Designing a minibinder against bacterial arsenate reductase

Target, arsenate reductase: MKRYLLWHNPRCSKSREALALLAGRGIEAEIVDYLGQPPSPARLRELLRKLGGDPRALVRFKEDEAKALGLKPDDERSPAGWADLLAEHPRLIERPVLEHGDRAVIGRPPEKLLELL

Starting binder: SKEEKVEKGLEILEEKAEEFAKNDDEDYVVELSPEEFEFYFELLDEVYKLMIKRGYESSRIMFLILSPFTDKPLIEKALKLGKKYRPIIEKLNQ

Here is the predicted structure of the unmutated complex.
Amino acid sequence: MKRYLLWHNPRCSKSREALALLAGRGIEAEIVDYLGQPPSPARLRELLRKLGGDPRALVRFKEDEAKALGLKPDDERSPAGWADLLAEHPRLIERPVLEHGDRAVIGRPPEKLLELL
Amino acid sequence: SKEEKVEKGLEILEEKAEEFAKNDDEDYVVELSPEEFEFYFELLDEVYKLMIKRGYESSRIMFLILSPFTDKPLIEKALKLGKKYRPIIEKLNQ
């Protein structure tokens, strides 16, 4: 059985709600501490591939750090370009994110993570 | 007494969970005081057992203990206890 990986920020209520939801369902998710151990660009390219769709969904444009960098929601850089940016600025990574096998889902709202169970 | 402290510890978790549920701000943290941190770090197992004795389901228990926990050691303890007690709760529901 493939592992469940939860990209988790304990300071975020949606991320805590997601962890509680998974734990309450008996899902043993391994926590990805992406703020304490920032992911590589390669790891983020893999996450973006599993998410599919628009890579900007993984970007927190409303963060002060994003505004300071002048990031705009209509920036059309490649998925690899977004992975490089997020690796350098891990606070911009949207959370929570659940990975399972070759799929991933952003948990907004947290109940969306149940799609991978 | 220890029993009274454990009962108070559960009351505190229920109060914090209610406070958390009322707030839509994702940056809102219902934090533990240093004294509460030390209490749960030492006695979370006992609080967990009290919730089982009172018939709480696993989803309710995990929501109550994980909503206020922001420190890695407490999160790891909560998850370890969840794994420990889930089979017991499931057997009680049979």
């Amino acid at each position: 059985m493939k592992r469940y990986l939860l990209w988790h920020n304990p300071r975020c209520s949606k991320s805590r709600e997601a962890l509680a939801l998974l734990a309450g369902r008996g899902i043993e998710a391994e926590i990805v501490d992406y703020l304490g151990q920032p992911p590589s660009p390669a790891r983020l390219r893999e996450l973006l591939r599993k998410l599919g769709g628009d890579p900007r969904a993984l970007v927190r444009f409303k963060e002060d750090e994003a505004k300071a960098l002048g990031l705009k929601p209509d920036d059309e850089r490649s998925p690899a370009g977004w992975a490089d940016l997020l690796a350098e600025h891990p606070r911009l990574i949207e959370r929570p994110v659940l990975e399972h096998g070759d799929r991933a889902v952003i948990g907004r709202p947290p109940e969306k993570l149940l799609e991978l169970l | 007494s220890k029993e009274e402290k454990v009962e108070k510890g559960l009351e505190i978790l229920e109060e914090k969970a209610e406070e958390f549920a009322k707030n839509d701000d994702e940056d809102y943290v219902v934090e533990l005081s240093p004294e509460e941190f030390e209490f749960y770090f030492e006695l979370l197992d006992e609080v967990y057992k009290l919730m089982i004795k009172r018939g709480y389901e696993s989803s309710r228990i995990m929501f109550l203990i994980l909503s206020p926990f922001t420190d890695k050691p407490l999160i790891e303890k909560a998850l370890k206890l969840g794994k420990k007690y889930r089979p017991i709760i499931e057997k009680l529901n049979q």

All structures and outcomes here are computed predictions, which no experiment has verified.

1. The starting binder is the first reference, and the first mutant is E31K+S58T. Binder loop residue E31 forms a salt bridge with target R11, while S58, in helix 3, grazes target G24. Predicted affinity is far lower. T58 rests against G24, but K31 finds no lasting partner. Placing a positive charge near an arginine is the likely cost, although neither replacement is tested alone.

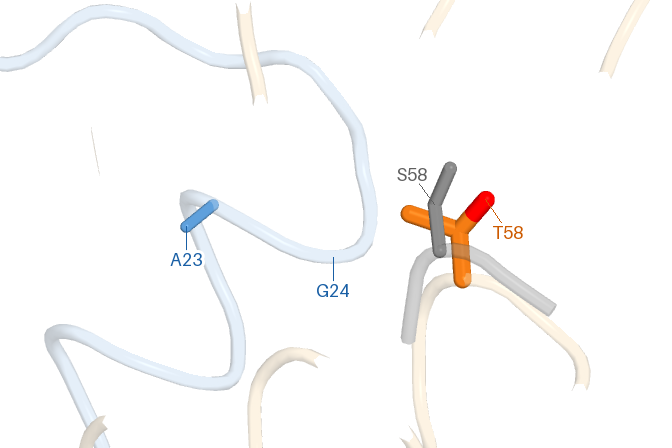
S58T near target A23 and G24, with the old side chain gray, the new one orange and target residues blue. In every panel, a dashed line is a polar contact in that particular model; the text counts only contacts that most of the models share.

2. In L66F+R86G, the helix 3 leucine being replaced lies against target L19 and A20. R86, in helix 4, hydrogen-bonds to the backbone of target G24 and touches G26. This mutant underperforms badly in silico. The model cannot place it reliably, so its contacts are unknown. Crowding by phenylalanine and a helix loosened by glycine are both plausible causes.

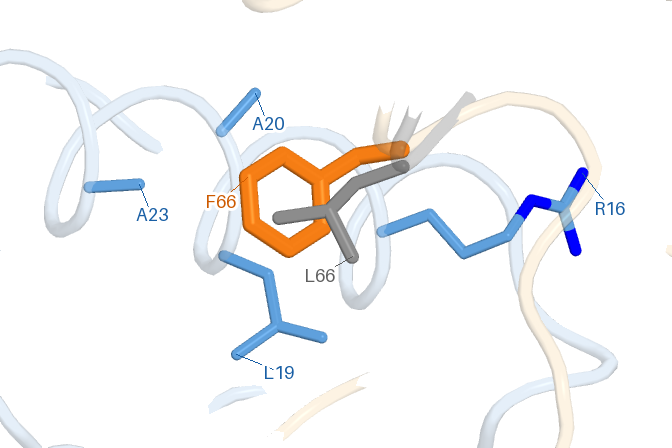
L66F beside target R16, L19, A20 and A23.

3. T70Y replaces a binder loop threonine that sits against target P10. By the model, the mutant is less likely to bind. Y70 keeps that contact and also reaches target R11, adding a hydrogen bond. The contacts do not explain the decline; perhaps a large ring fits this loop less comfortably than a compact side chain.

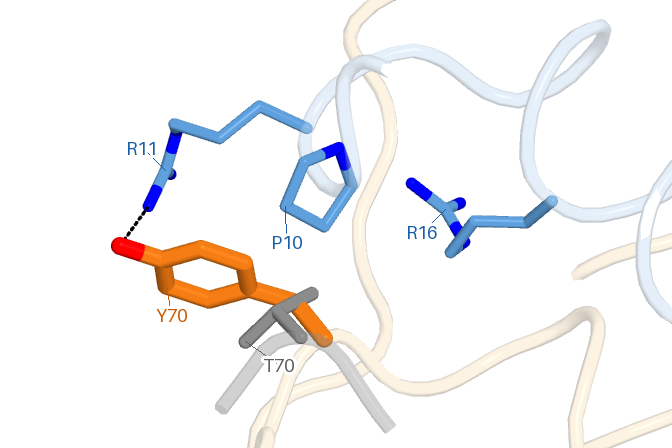
T70Y with target P10, R11 and R16.

4. M62S+T70E changes the helix 3 methionine that covers target A23 and G24, along with the threonine beside target P10. Predicted affinity is lower. S62 touches target A20 and hydrogen-bonds to the G24 backbone, while E70 stays on P10 and forms a salt bridge with target R11. Polar groups must shed water to make such bonds, so these may not repay the loss of nonpolar surface. Either replacement could be responsible.

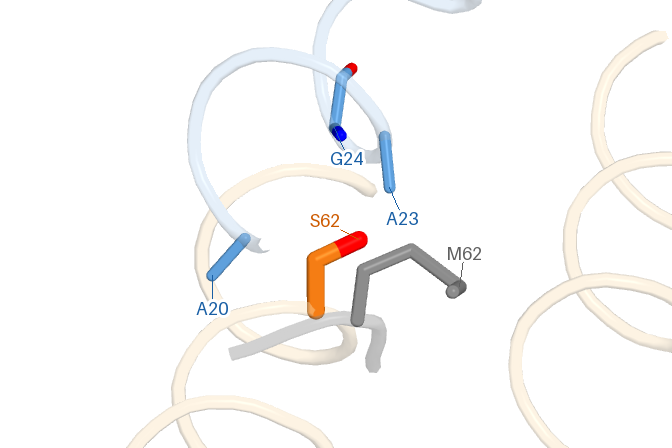
M62S facing target A20, A23 and G24.

5. D25H alters a binder loop aspartate that only brushes target S13. The mutant underperforms the reference in silico. H25 is just as marginal a neighbor of S13, so the contacts offer no explanation. One possibility is that a negative charge suits this arginine-rich part of the target even without direct pairing.

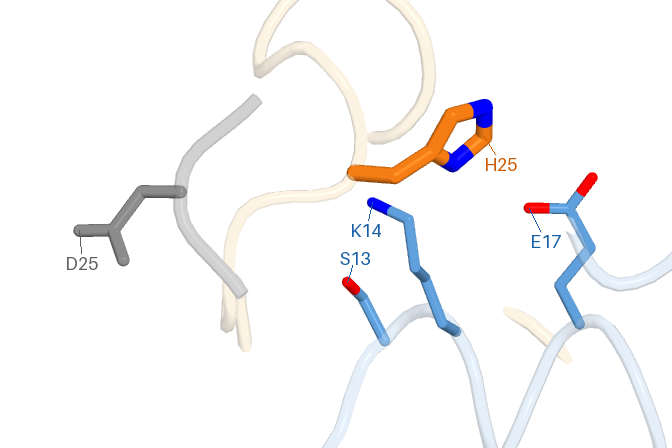
D25H near target S13, K14 and E17, with the old binder laid onto the new pose.

6. V29D+R86L replaces a loop valine resting on target R11 and the helix 4 arginine that meets target G24 and G26. The model finds this mutant far less likely to bind, and no dependable bound arrangement emerges. Aspartate might seem a natural partner for R11, but it gives up valine's nonpolar surface, and leucine cannot supply arginine's side-chain hydrogen bond. Either loss may matter.

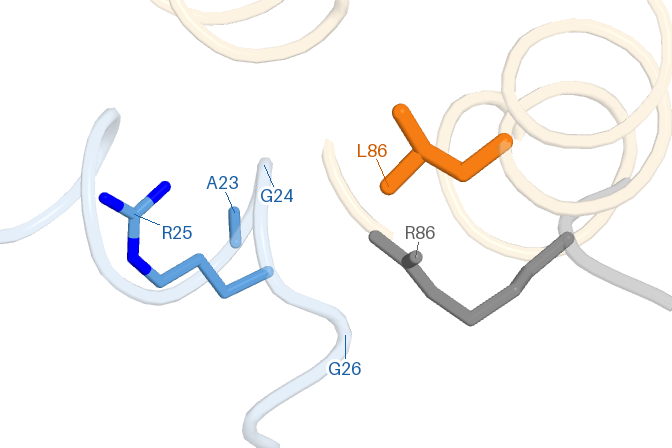
R86L alongside target A23, G24, R25 and G26.

7. E26D shortens a binder loop glutamate whose backbone hydrogen-bonds with target S13 and whose side chain forms salt bridges with target R60 and R108. The result is lower predicted affinity. D26 retains these interactions, and the backbone of binder D25 even gains a hydrogen bond to S13. No lost contact accounts for the result, though the shorter acid may reach the arginines with poorer geometry.

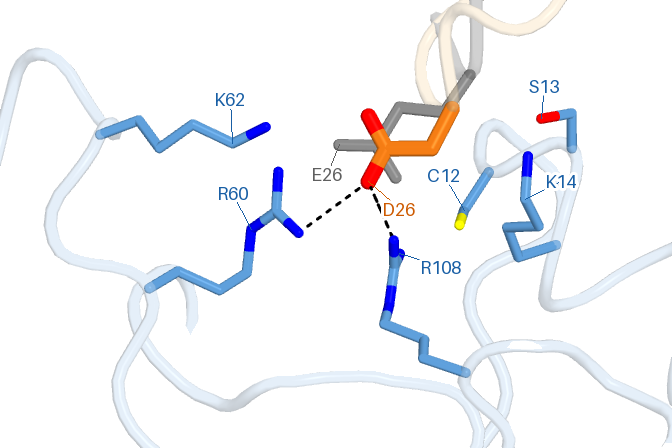
E26D among target C12, S13, K14, R60, K62 and R108.

8. E26W+S67W changes the same glutamate, partner of target S13, R60 and R108, and a helix 3 serine whose backbone hydrogen-bonds to target R16. In silico, the mutant underperforms by a wide margin. Its position on the target is uncertain. Removing the acid rules out its salt bridges, and either bulky ring could obstruct a close approach.

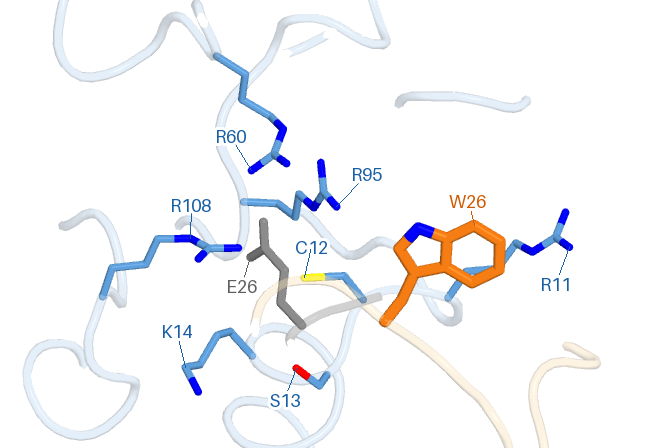
E26W with nearby target residues, including S13, R60, R95 and R108.

9. E31A+R86P replaces the loop glutamate paired with target R11 and the helix 4 arginine next to target G24 and G26. Predicted affinity falls steeply, and the model settles on no trustworthy complex. Alanine cannot form a salt bridge, and proline tends to disrupt helices. Every mutant so far at binder position 31 or 86 fares poorly, but each carries a second replacement that could share the blame.

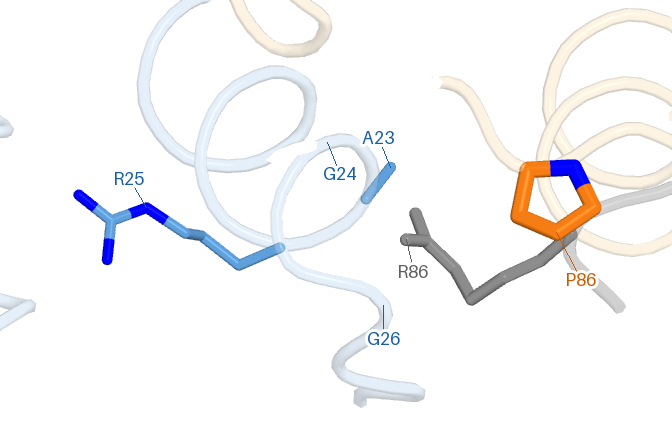
R86P near target A23, G24, R25 and G26.

10. Y28Q+M62F involves a loop tyrosine whose backbone hydrogen-bonds to target R16, and the methionine over target A23 and G24. This mutant is much less likely to bind, by the model. Q28 loses the hydrogen bond and only skims target R11 and R16, whereas F62 keeps the methionine's partners. Elsewhere, binder F20 gains contact with R16, and binder S58 hydrogen-bonds to the G24 backbone. A shifted loop may outweigh those gains, though F62 could also contribute.

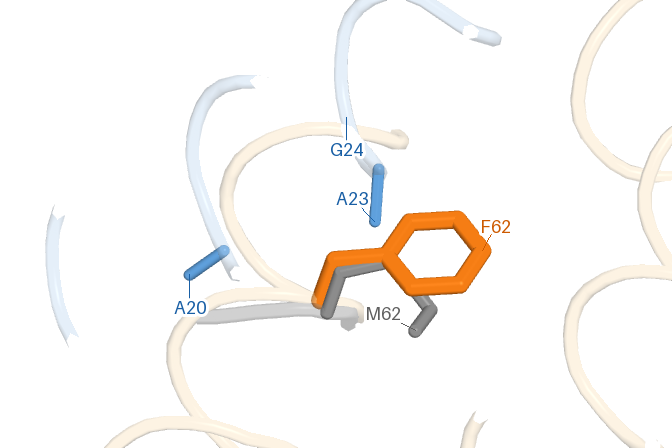
M62F opposite target A20, A23 and G24.

11. S67T adds a methyl group to the helix 3 serine that hydrogen-bonds through its backbone to target R16. The mutant outperforms the starting binder in silico and becomes the reference, so T67 is carried forward. It makes the same backbone bond, leaving the gain unexplained by its contacts. The small branched side chain may steady the binder where it meets R16.

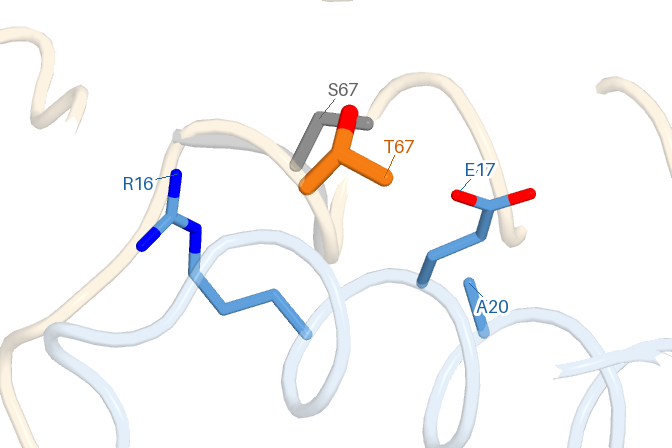
S67T beside target R16, E17 and A20.

12. T70S removes a methyl group from the loop threonine lying against target P10. Predicted affinity is lower than for the new reference. S70 still touches P10, but presumably offers the proline ring less nonpolar surface. Taken with the tyrosine and glutamate mutants, this suggests that position 70 prefers a compact, branched side chain.

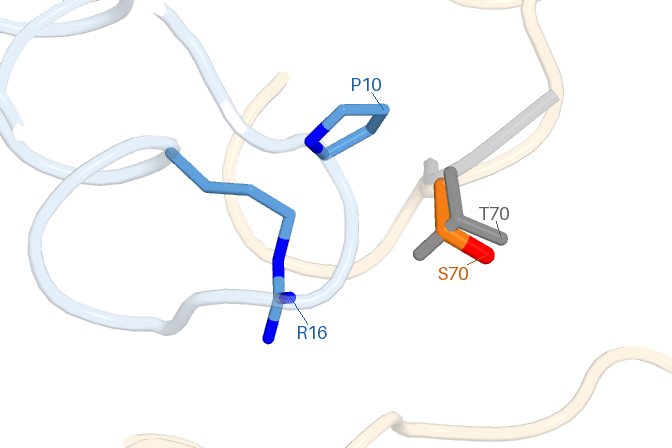
T70S with target P10 and R16.

13. S58L+T70V replaces the helix 3 serine that lightly meets target G24 and the threonine on target P10. By the model, this mutant is more likely to bind, and both replacements join T67 in the reference. L58 settles against G24, and V70 contacts target R16 as well as P10. In helix 4, new salt bridges link binder K72 to target D33 and binder R86 to target E28. Valine keeps threonine's shape without its hydroxyl, and leucine can cover the backbone that glycine leaves exposed. Better nonpolar packing is a reasonable inference, but the credit cannot be divided.

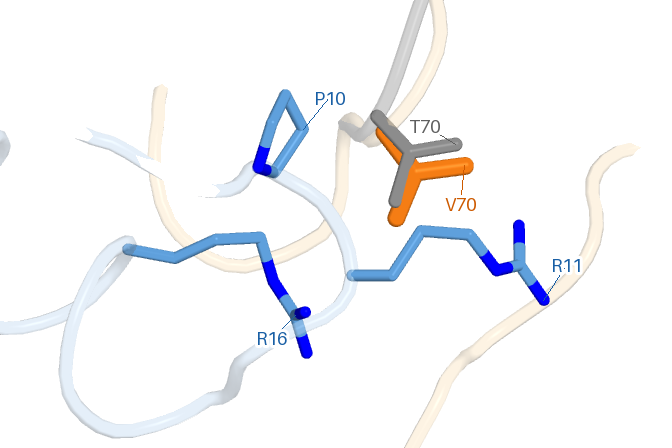
T70V next to target P10, R11 and R16.

14. L79H changes a helix 4 leucine that leans on target L19. The mutant underperforms severely in silico. H79 still meets L19, but other contacts disappear: binder I75 with target P10, binder K72 with target D33, and one that binder F20 makes with target E17 in the reference. A polar ring probably suits this hydrophobic spot poorly and disturbs how the helix sits.

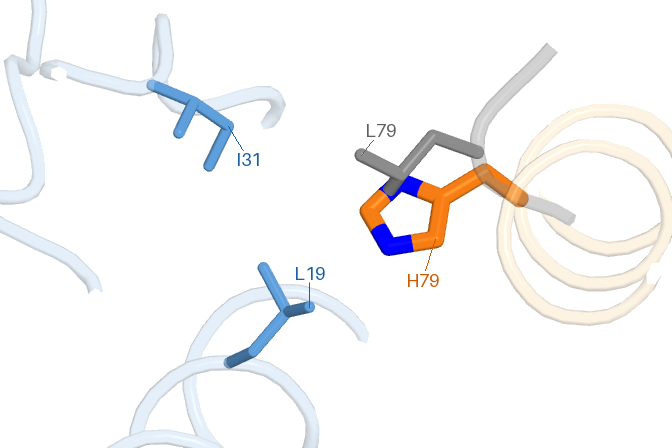
L79H facing target L19 and I31.

15. Y28P+T67S replaces the loop tyrosine and restores the original serine in helix 3. Both outgoing residues hydrogen-bond through their backbones to target R16. Predicted affinity is much lower. Those bonds survive, P28 touches target S13, and binder D27 pairs with target R95. However, binder F20, D25 and K72 lose their respective links to target E17, S13 and D33. Undoing S67T probably costs something, and proline may add to that by reshaping the loop.

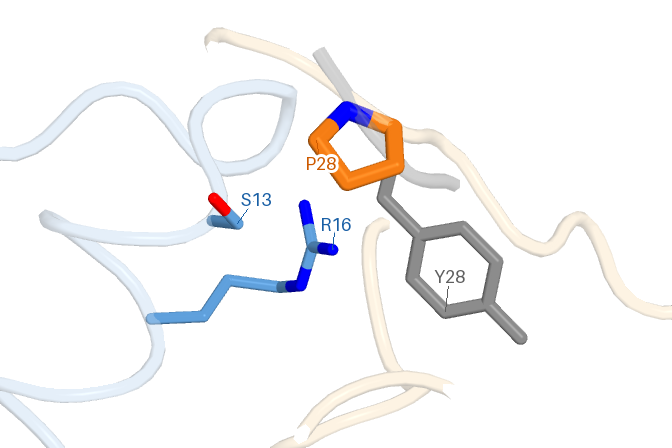
Y28P near target S13 and R16.

16. F20H exchanges the helix 1 phenylalanine, which lies across target S13 and E17, for histidine. Predicted affinity is essentially unchanged, and the reference stays. H20 keeps both contacts and hydrogen-bonds to E17. Binder E26 now touches target C12, and binder D27 forms a salt bridge with target R95. Meanwhile, binder D25 and E26 give up some backbone hydrogen bonding to S13, and binder V70 leaves target R16. The gains and losses appear to cancel.

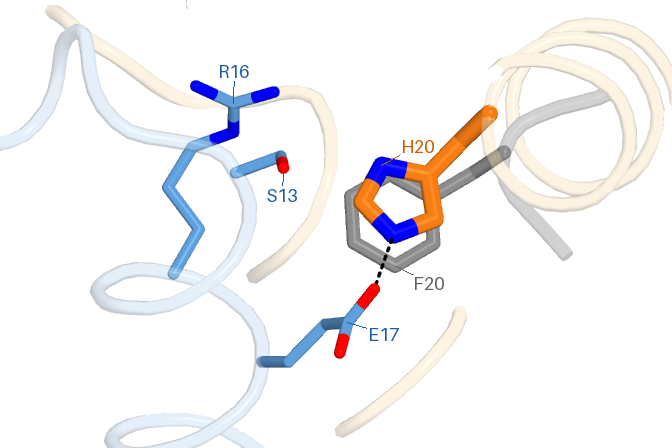
F20H beside target S13, R16 and E17.

17. F20H+L92N repeats that replacement beside target S13 and E17, and also changes a helix 4 leucine with no persistent target contact. The model rates this mutant about as likely to bind as the reference, and neither replacement is kept. H20 again hydrogen-bonds to E17, while N92 stays off the interface. The gains at target C12 and R95 and the losses at S13 recur, and the bridge from binder K72 to target D33 is lost. Position 92 seems to matter little.

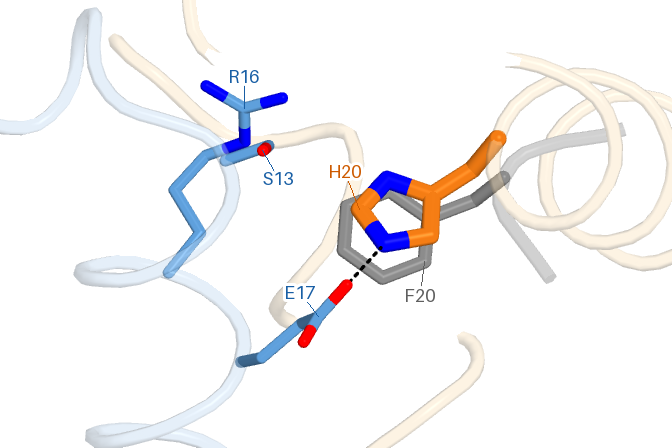
F20H, from the double mutant, with target S13, R16 and E17.

The best design overall is mutant 13, which carries S58L+S67T+T70V. It far outperforms the starting binder in silico, and its interface is modelled with confidence.

Final binder: SKEEKVEKGLEILEEKAEEFAKNDDEDYVVELSPEEFEFYFELLDEVYKLMIKRGYELSRIMFLILTPFVDKPLIEKALKLGKKYRPIIEKLNQ

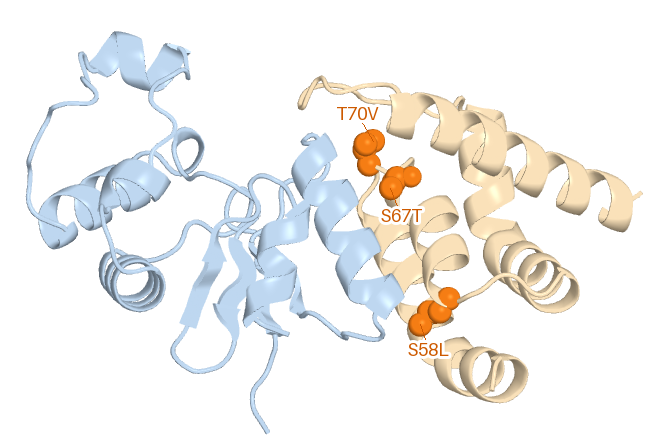
The whole final complex, with the target pale blue, the binder pale orange and side chains that differ from the start as orange spheres.

The predictions favor a binder that presents an acidic loop to the target's arginines. In the final design, binder E26 pairs with target R60, R95 and R108, and glutamate is preferred there over the shorter aspartate. Binder V29 and E31 meet target R11, while the loop backbone hydrogen-bonds to target S13 and R16. Aspartate is favored over histidine at binder position 25.

They also favor mostly nonpolar side chains along the target helix, with binder L58, M62, L66 and L79 covering target L19, A20, A23 and G24. Compact, branched residues suit the region around target P10 and R16: threonine at binder position 67 and valine at 70, although V70 is only tested together with L58. In helix 4, positive charges at binder K72, K83 and R86 complement target D33 and E28. Binder position 20 accepts either phenylalanine or histidine.

The model disfavors histidine at binder position 79, and both tyrosine and serine at 70. Paired replacements suggest, less directly, avoiding large aromatic rings at 62, 66 and 67, proline or glutamine at 28, and the loss of E31 or R86. Extra hydrogen bonds and salt bridges do not by themselves raise predicted affinity; side chains also seem to need the size and shape that their part of this target accommodates.